# A nanobody against a bacterial antibiotic biosynthesis monooxygenase

The target is an antibiotic biosynthesis monooxygenase, or possibly one domain of it, from a Gammaproteobacteria bacterium. The site spans helical surface, neighboring loops and a little strand. Nothing here is measured: structures and outcomes alike come from a prediction model.

Target sequence: MIALLAKMSVVEGREAEFEAVMGELIASVRANEPGNKLYTLVKNDSGYTVMELYENQEALVAHGQSEHFRAAGPKFAGLLAGRPELQQFEVVA

Starting nanobody: QVQLQESGGGLVQAGGSLRLSCAVSGITFSKAEMYWYRQAPGKQRELVAIINSDGDTGYADSAKGRFTISRDNTKNTVYLQMDNLKPEDTAVYYCNAYLNYRDYWGQGTQVTVSS

Predicted starting complex, target first:
């Protein structure tokens, strides 16, 4: 099982728009990716993070190549200040 | 080895145009999401434009109507056509590729717009 943390740098004042677009992406992941076990948006004082779990590498590849993921990218234009910072983890327990 | 090499920057008067190019090698370019970012002195880096592997585009509000991102998969190159340039467009412009959960960055090209 593979875990990802994607730290999102949201443009100040665009938080509501970002959450709306992310909500659409989350719904599509949950509906269309049986190999995804968690896909959720969280936040704290440092900003937004997407927490993700995948059954295996094949599920991770399927997510990255999915139509709904590719379509989401352009929708974040103007909402993100930079590329998401990704950390990948092996699930040990 | 992945390489991203920007070109086409320079000095231009306000109202002018520039076309930036970014040549990419070492990855399957046709499957990569391609981005242009910029960073002005003393400011955070910001997204300017995105083009996904299907050719769908997105723009920051500051770029809409003036800038056009495009790609040529036969030349492994992404472009940024910048029209009606303003002094506030002065920045280092960075090419970024995203593929298989990895980001690749170019070294940047300077664009300077004089009034």
């Amino acid at each position: 099982m593979i875990a990802l943390l994607a730290k999102m740098s949201v443009v100040e004042g665009r938080e509501a728009e970002f959450e709306a677009v992310m909500g659409e992406l989350i719904a599509s992941v949950r509906a269309n990716e049986p190999g995804n076990k968690l896909y959720t948006l969280v936040k704290n004082d440092s900003g937004y993070t997407v927490m993700e779990l995948y059954e295996n590498q094949e599920a991770l590849v399927a997510h990255g190549q999915s139509e709904h993921f590719r379509a989401a990218g352009p929708k974040f234009a103007g909402l993100l200040a930079g590329r998401p910072e990704l950390q990948q983890f092996e699930v040990v327990a | 080895q992945v390489q991203l090499q920007e070109s086409g920057g320079g000095l231009v008067q306000a109202g002018g145009s520039l076309r930036l190019s970014c040549a990419v090698s070492g990855i399957t370019f046709s499957k990569a999401e391609m981005y242009w970012y910029r960073q002005a002195p003393g400011k955070q880096r910001e997204l300017v434009a995105i083009i996904n592997s299907d050719g769908d585009t997105g723009y920051a509000d500051s770029a809409k109507g003036r800038f056009t991102i495009s790609r040529d998969n036969t030349k492994n190159t992404v472009y940024l056509q910048m029209d009606n340039l303003k002094p506030e467009d002065t920045a280092v412009y960075y090419c970024n590729a995203y593929l298989n959960y990895r980001d690749y960055w170019g070294q940047g090209t300077q664009v300077t717009v004089s009034s």

Numbering runs sequentially along each chain, without an antibody scheme. At the start, the nanobody's CDR2 lies against target Arg70, Gly73 and Pro74. Its CDR3 reaches a patch around target Leu60, His63, Phe69 and Leu86, and several of its side chains gather around target Arg83.

Each trial makes two replacements in the nanobody and is compared with the working design, the best so far.

## The CDR1 edge and its neighbors

Trial 1 puts aspartate in place of Glu33 in CDR1 and isoleucine in place of Leu99 in CDR3. The pair is predicted to be very damaging. Glu33 grazes target Phe69, Arg70, Gly73 and Arg83, while the shorter aspartate only brushes Arg70. Neither residue at 99 has a steady contact, but nearby Tyr101 loses its hydrogen bond to the backbone of target Gly64. Either replacement could be responsible.

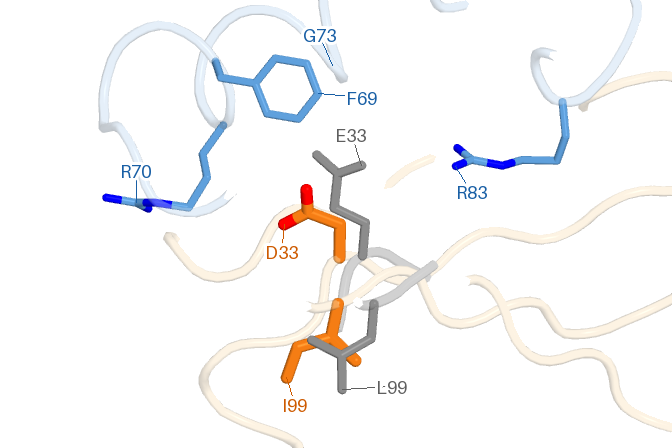
Aspartate in place of Glu33 and isoleucine in place of Leu99, with old side chains gray, new ones orange and target Phe69, Arg70, Gly73 and Arg83 blue. In every panel, a dashed line is a polar contact in that particular model; only those that persist from model to model count as bonds in the text.

With serine in place of Glu33 and leucine in place of Gly58 in CDR2, trial 2 is far less likely to bind, by the model. No reliable complex emerges. Gly58 sits at the edge of contact with target Pro74 and Ala77, where a leucine may not fit, and serine also removes a negative charge near target Arg70.

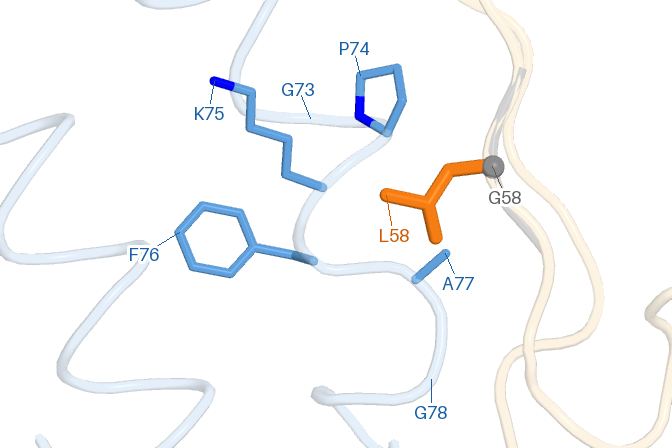
Leucine in place of Gly58, laid onto the earlier pose beside target residues Gly73 to Gly78.

## CDR3 and the helical face

Trial 3 introduces leucine in place of Tyr98 and tryptophan in place of Asp103, both in CDR3. It ranks better and becomes the working design. Tyr98 lies against target Phe69, Arg83 and Leu86, and leucine keeps only Phe69. Asp103 forms a salt bridge with target Arg83, whereas tryptophan packs against both Arg83 and Pro84. A broad ring can cover the flat face of an arginine, which may repay the lost charge pair.

Elsewhere, nanobody Tyr35 and Tyr37 loosen their hold on Arg83, while framework Tyr37 and Gln44 gain hydrogen bonds to the target backbone. The benefit may belong to this whole rearrangement.

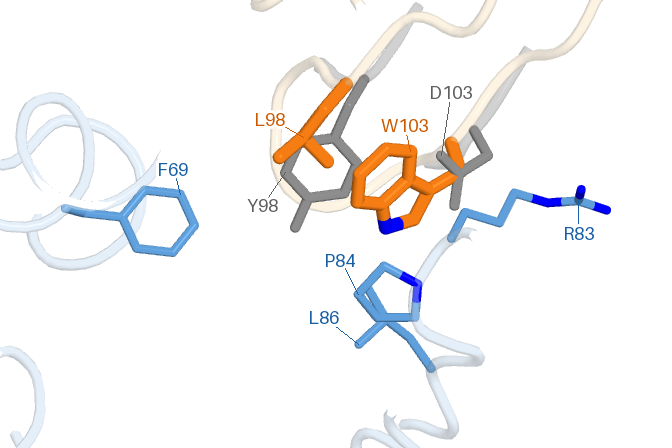
Tryptophan in place of Asp103 and leucine in place of Tyr98, with target Phe69, Arg83, Pro84 and Leu86.

In trial 4, aspartate in place of Glu33 accompanies leucine in place of Ile50 in CDR2, and the result is expected to hurt badly. Aspartate now forms a salt bridge with target Arg70, nanobody Ser53 gains a hydrogen bond to it, and leucine covers target Gly73 and Pro74 as isoleucine does. However, framework Gln44 loses a hydrogen bond, and framework Leu47 and CDR2 Asp54 lose packing. An attractive new charge pair does not guarantee a better interface.

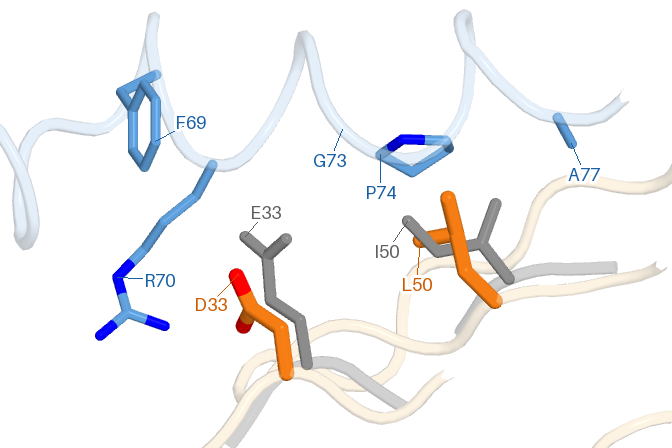
Leucine in place of Ile50 and aspartate in place of Glu33, with target Phe69, Arg70, Gly73, Pro74 and Ala77.

Serine in place of Ile50 and isoleucine in place of Trp103 make up trial 5, which is predicted to diminish binding sharply. The model cannot place the nanobody with confidence. Both replacements shrink a packing side chain, one over target Gly73 and Pro74, the other over Arg83 and Pro84, so lost nonpolar coverage is a plausible cause.

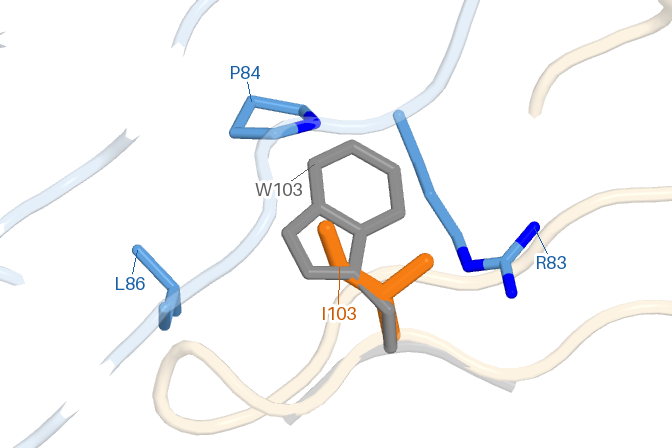
Isoleucine in place of Trp103, laid onto the earlier pose near target Arg83, Pro84 and Leu86.

Trial 6 brings methionine in place of Tyr59 in CDR2 and tryptophan in place of Tyr101 in CDR3. This is predicted to be advantageous, and both carry forward. Position 59 only skims target Ala77, before and after. In the working design, Tyr101 packs against target Leu4, Leu60, His63, Phe69 and Leu86 and hydrogen-bonds to target Glu52 and His63. Tryptophan gives up those bonds and Leu4, but adds packing on Gly64 and a hydrogen bond to the Leu60 backbone. Nanobody Trp103 also gains a bond to the backbone of target Pro84. The larger ring seems suited to this mostly nonpolar patch, although methionine may contribute.

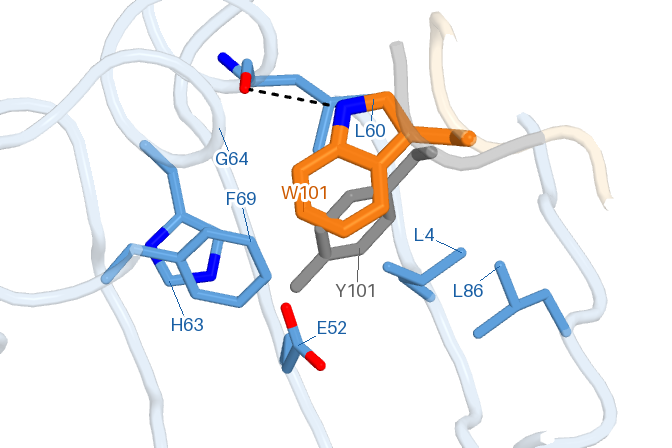
Tryptophan in place of Tyr101, with target Leu4, Glu52, Leu60, His63, Gly64, Phe69 and Leu86.

## Around target Arg70 and Pro74

Glutamine in place of Glu33 and lysine in place of Gly58 leave trial 7 ranking far worse. No dependable pose is found. Glutamine neutralizes an acid bordering target Arg70, while lysine adds length and positive charge near target Pro74 and Ala77. Both charge and crowding could matter.

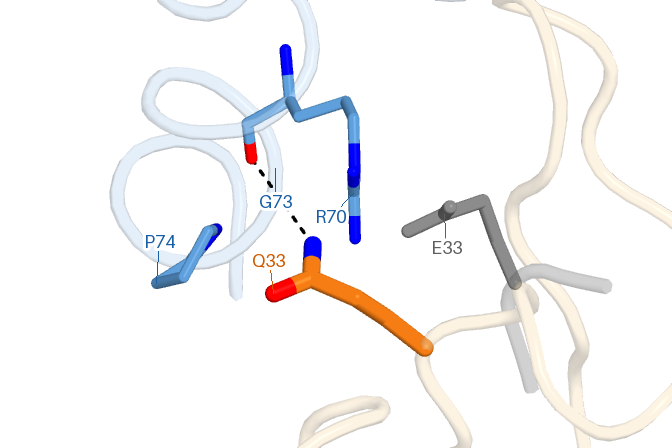
Glutamine in place of Glu33, with target Arg70, Gly73 and Pro74.

Trial 8 has lysine in place of Asn52 in CDR2 and tyrosine in place of Asn96 in CDR3. By the model, it is much less likely to bind. Asn52 hydrogen-bonds to the backbone of target Arg70, whereas lysine sets a positive charge near that positive residue. The nanobody adopts a different pose, and position 96 goes from grazing target Arg83 to grazing Ala77. The lost bond and the repulsion may both contribute.

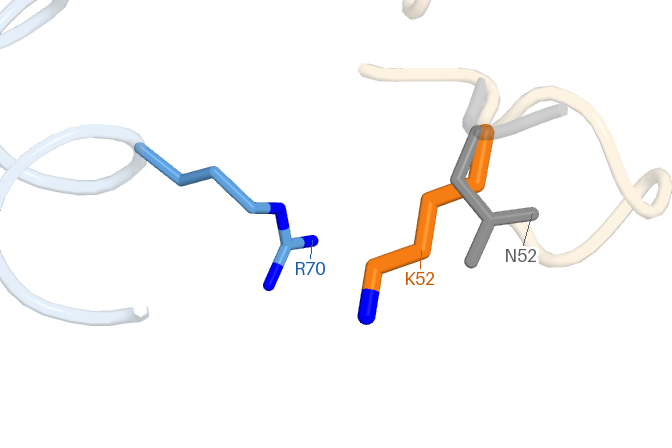
Lysine in place of Asn52 near target Arg70, with the old nanobody laid onto the new pose.

For trial 9, the replacements are leucine in place of Glu33 and tyrosine in place of Gly58, with a heavily damaging predicted effect. The complex is too uncertain to read contacts from. Leucine cannot pair with the charge of target Arg70, and tyrosine needs far more room than glycine beside target Pro74 and Ala77.

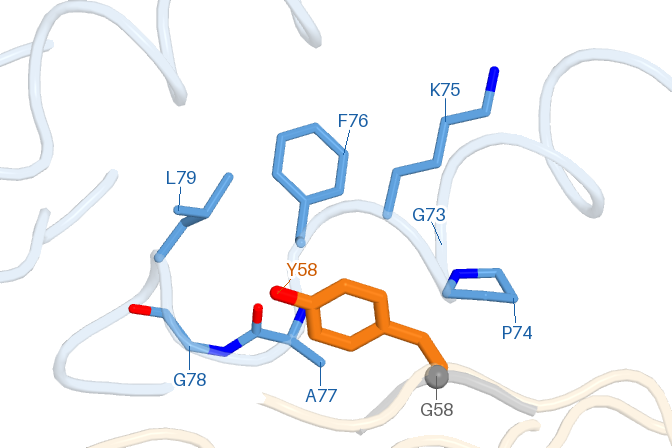
Tyrosine in place of Gly58, laid onto the earlier pose beside target residues Gly73 to Leu79.

Trial 10 combines valine in place of Ile50 with aspartate in place of Gly58, and predicted binding diminishes steeply. Again there is no trustworthy pose. Valine offers less surface to target Gly73 and Pro74. Nonpolar, positive, aromatic and negative residues at 58 have now all fared poorly, suggesting a need for glycine's small size or flexibility, though each comes with a second replacement.

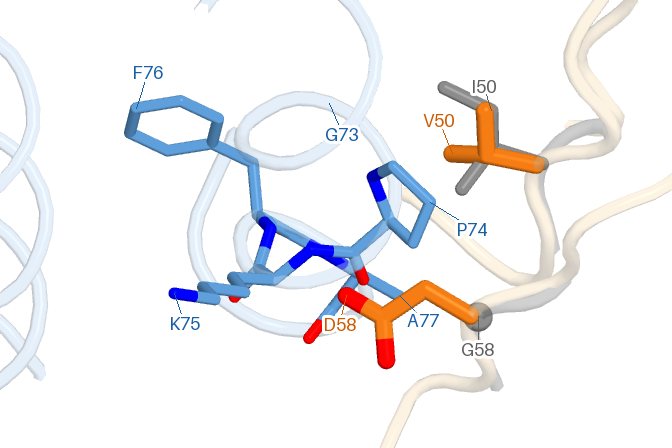
Valine in place of Ile50 and aspartate in place of Gly58, laid onto the earlier pose beside target residues Gly73 to Ala77.

Alanine in place of Asn52 and serine in place of Met59, in trial 11, are expected to hurt greatly. The model settles on no clear arrangement. Met59 has little contact to lose, but alanine cannot make the side-chain hydrogen bond to the backbone of target Arg70. Together with trial 8, this hints that the bond helps position CDR2.

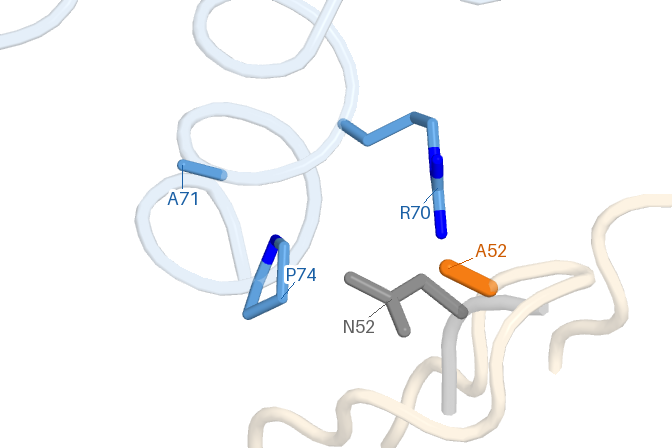
Alanine in place of Asn52, with target Arg70, Ala71 and Pro74.

## Packing in CDR2 and CDR3

Trial 12 pairs leucine in place of Ile50 with lysine in place of Thr57 in CDR2, and ranks much worse. Leucine retains target Gly73 and Pro74 and even adds Ala77, while either residue at 57 only brushes Pro74. The contacts do not explain the drop.

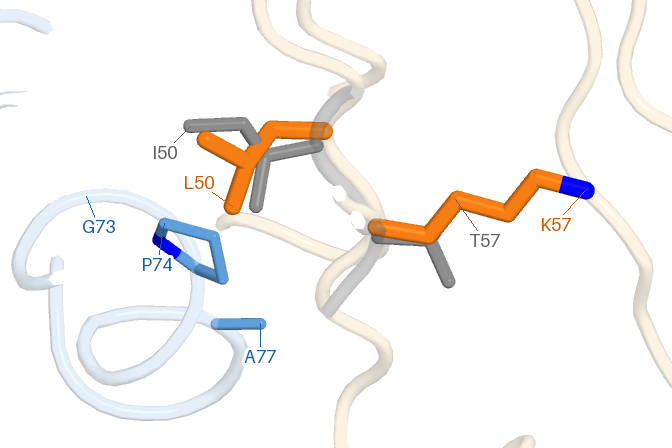
Leucine in place of Ile50 and lysine in place of Thr57, with target Gly73, Pro74 and Ala77.

With leucine in place of Ile50 and tyrosine in place of Trp103, trial 13 is predicted to be strongly damaging. Leucine again extends to target Ala77. Tyrosine keeps tryptophan's packing on target Arg83 and Leu86 and its bond to the Pro84 backbone, but no longer packs against Pro84. Nanobody Trp101 picks up target Leu4, yet Tyr37 and Gln44 lose the backbone bonds gained in trial 3. The smaller ring or the differently branched leucine may unsettle the framework.

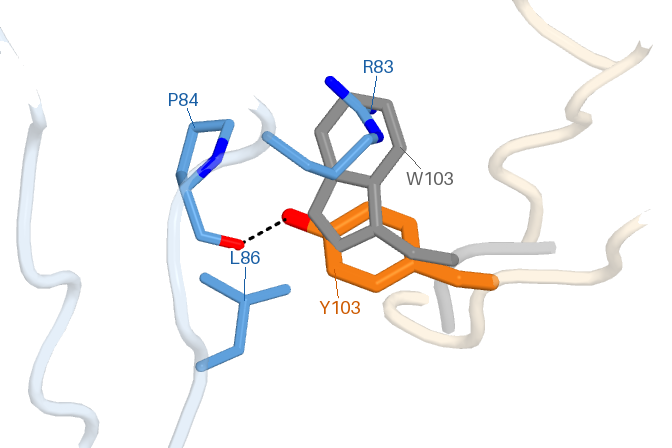
Tyrosine in place of Trp103, with target Arg83, Pro84 and Leu86.

Trial 14 uses valine in place of Thr57 and threonine in place of Asn96. It is less likely to bind, by the model, though the drop is more moderate. Position 57 still skims target Pro74, and position 96 loses its faint contact with target Arg83. Such small differences offer little explanation.

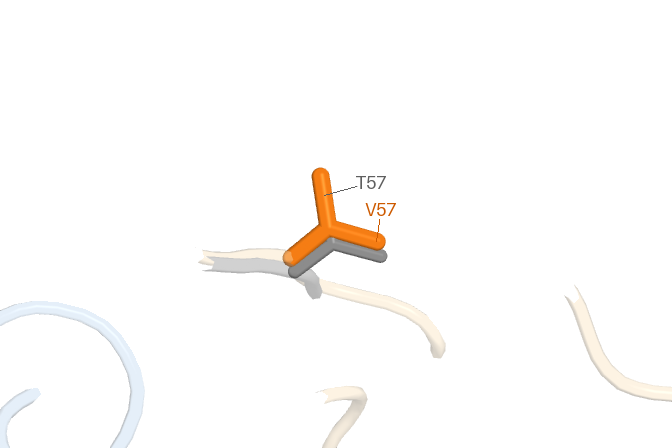
Valine in place of Thr57, with no target residue close enough to be drawn.

Leucine in place of Ile50 and proline in place of Leu98 give trial 15 a far worse ranking. No credible pose results. By now Leu98 only grazes target Leu86, so proline may act by constraining the CDR3 backbone. Leucine at 50 is also suspect, since all its pairings fare badly.

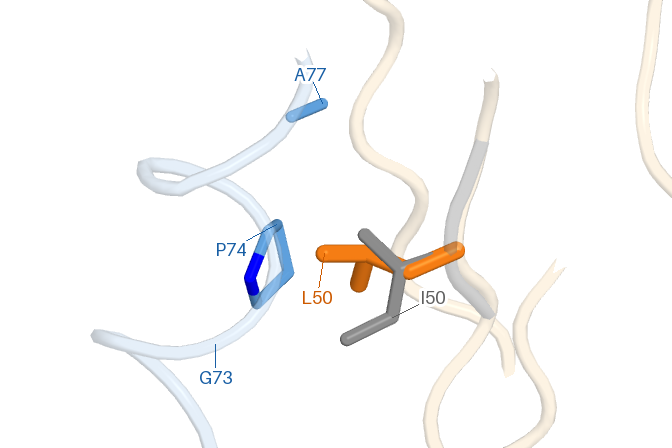
Leucine in place of Ile50, laid onto the earlier pose near target Gly73, Pro74 and Ala77.

Trial 16 sets aspartate in place of Glu33 and glycine in place of Leu98. It is predicted to boost binding, and both replacements are kept. Where glutamate only brushes target Arg70, aspartate forms a salt bridge. Position 98 trades a faint contact with target Leu86 for one with Arg83, and nanobody Tyr35 regains its packing and hydrogen bond on Arg83. Framework contacts shift too: Tyr37 gains target Ala81 but loses a bond to the Arg83 backbone, Leu47 leaves target Phe76, and Arg45 is no longer close to the like charge of Arg83.

Glycine may make room around target Arg83. Aspartate at 33 also appears in trials 1 and 4, so its value seems to depend on the surrounding residues.

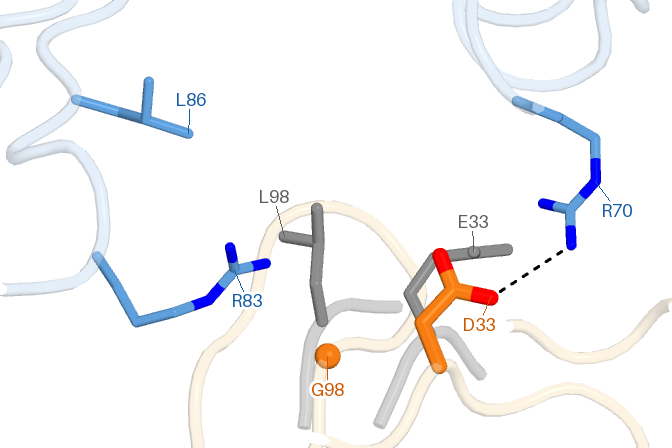
Aspartate in place of Glu33 and glycine in place of Leu98, with target Arg70, Arg83 and Leu86.

## The whole interface

The design from trial 16 is the best overall. It ranks far better than the start and has a confidently predicted interface, with Asp33, Met59, Gly98, Trp101 and Trp103 as its new residues.

Final nanobody: QVQLQESGGGLVQAGGSLRLSCAVSGITFSKADMYWYRQAPGKQRELVAIINSDGDTGMADSAKGRFTISRDNTKNTVYLQMDNLKPEDTAVYYCNAGLNWRWYWGQGTQVTVSS

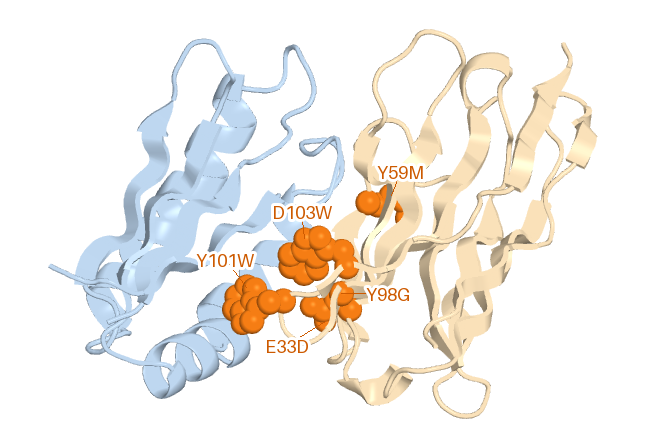
The final complex, with the target pale blue, the nanobody pale orange and side chains that differ from the start as orange spheres.

The predictions favor large aromatic side chains in CDR3: tryptophan at 101 against target Leu60, His63, Phe69 and Leu86, and at 103 against target Arg83 and Pro84. A small residue at 98 accompanies hydrogen bonds from nanobody Tyr35 and Asn96 to Arg83. Target Arg70 is best met by acidic and polar partners, with salt bridges from Asp33 and Asp54 and hydrogen bonds from Asn52 and Ser53. Isoleucine at 50 covers target Gly73 and Pro74, while framework Gln44, Arg45 and Leu47 hydrogen-bond to the backbone of the target's loops.

The predictions disfavor any side chain at 58, substitutes for Ile50 or Asn52, uncharged residues at 33, smaller residues at 103 and proline at 98. Because every replacement comes in a pair, these preferences remain inferences.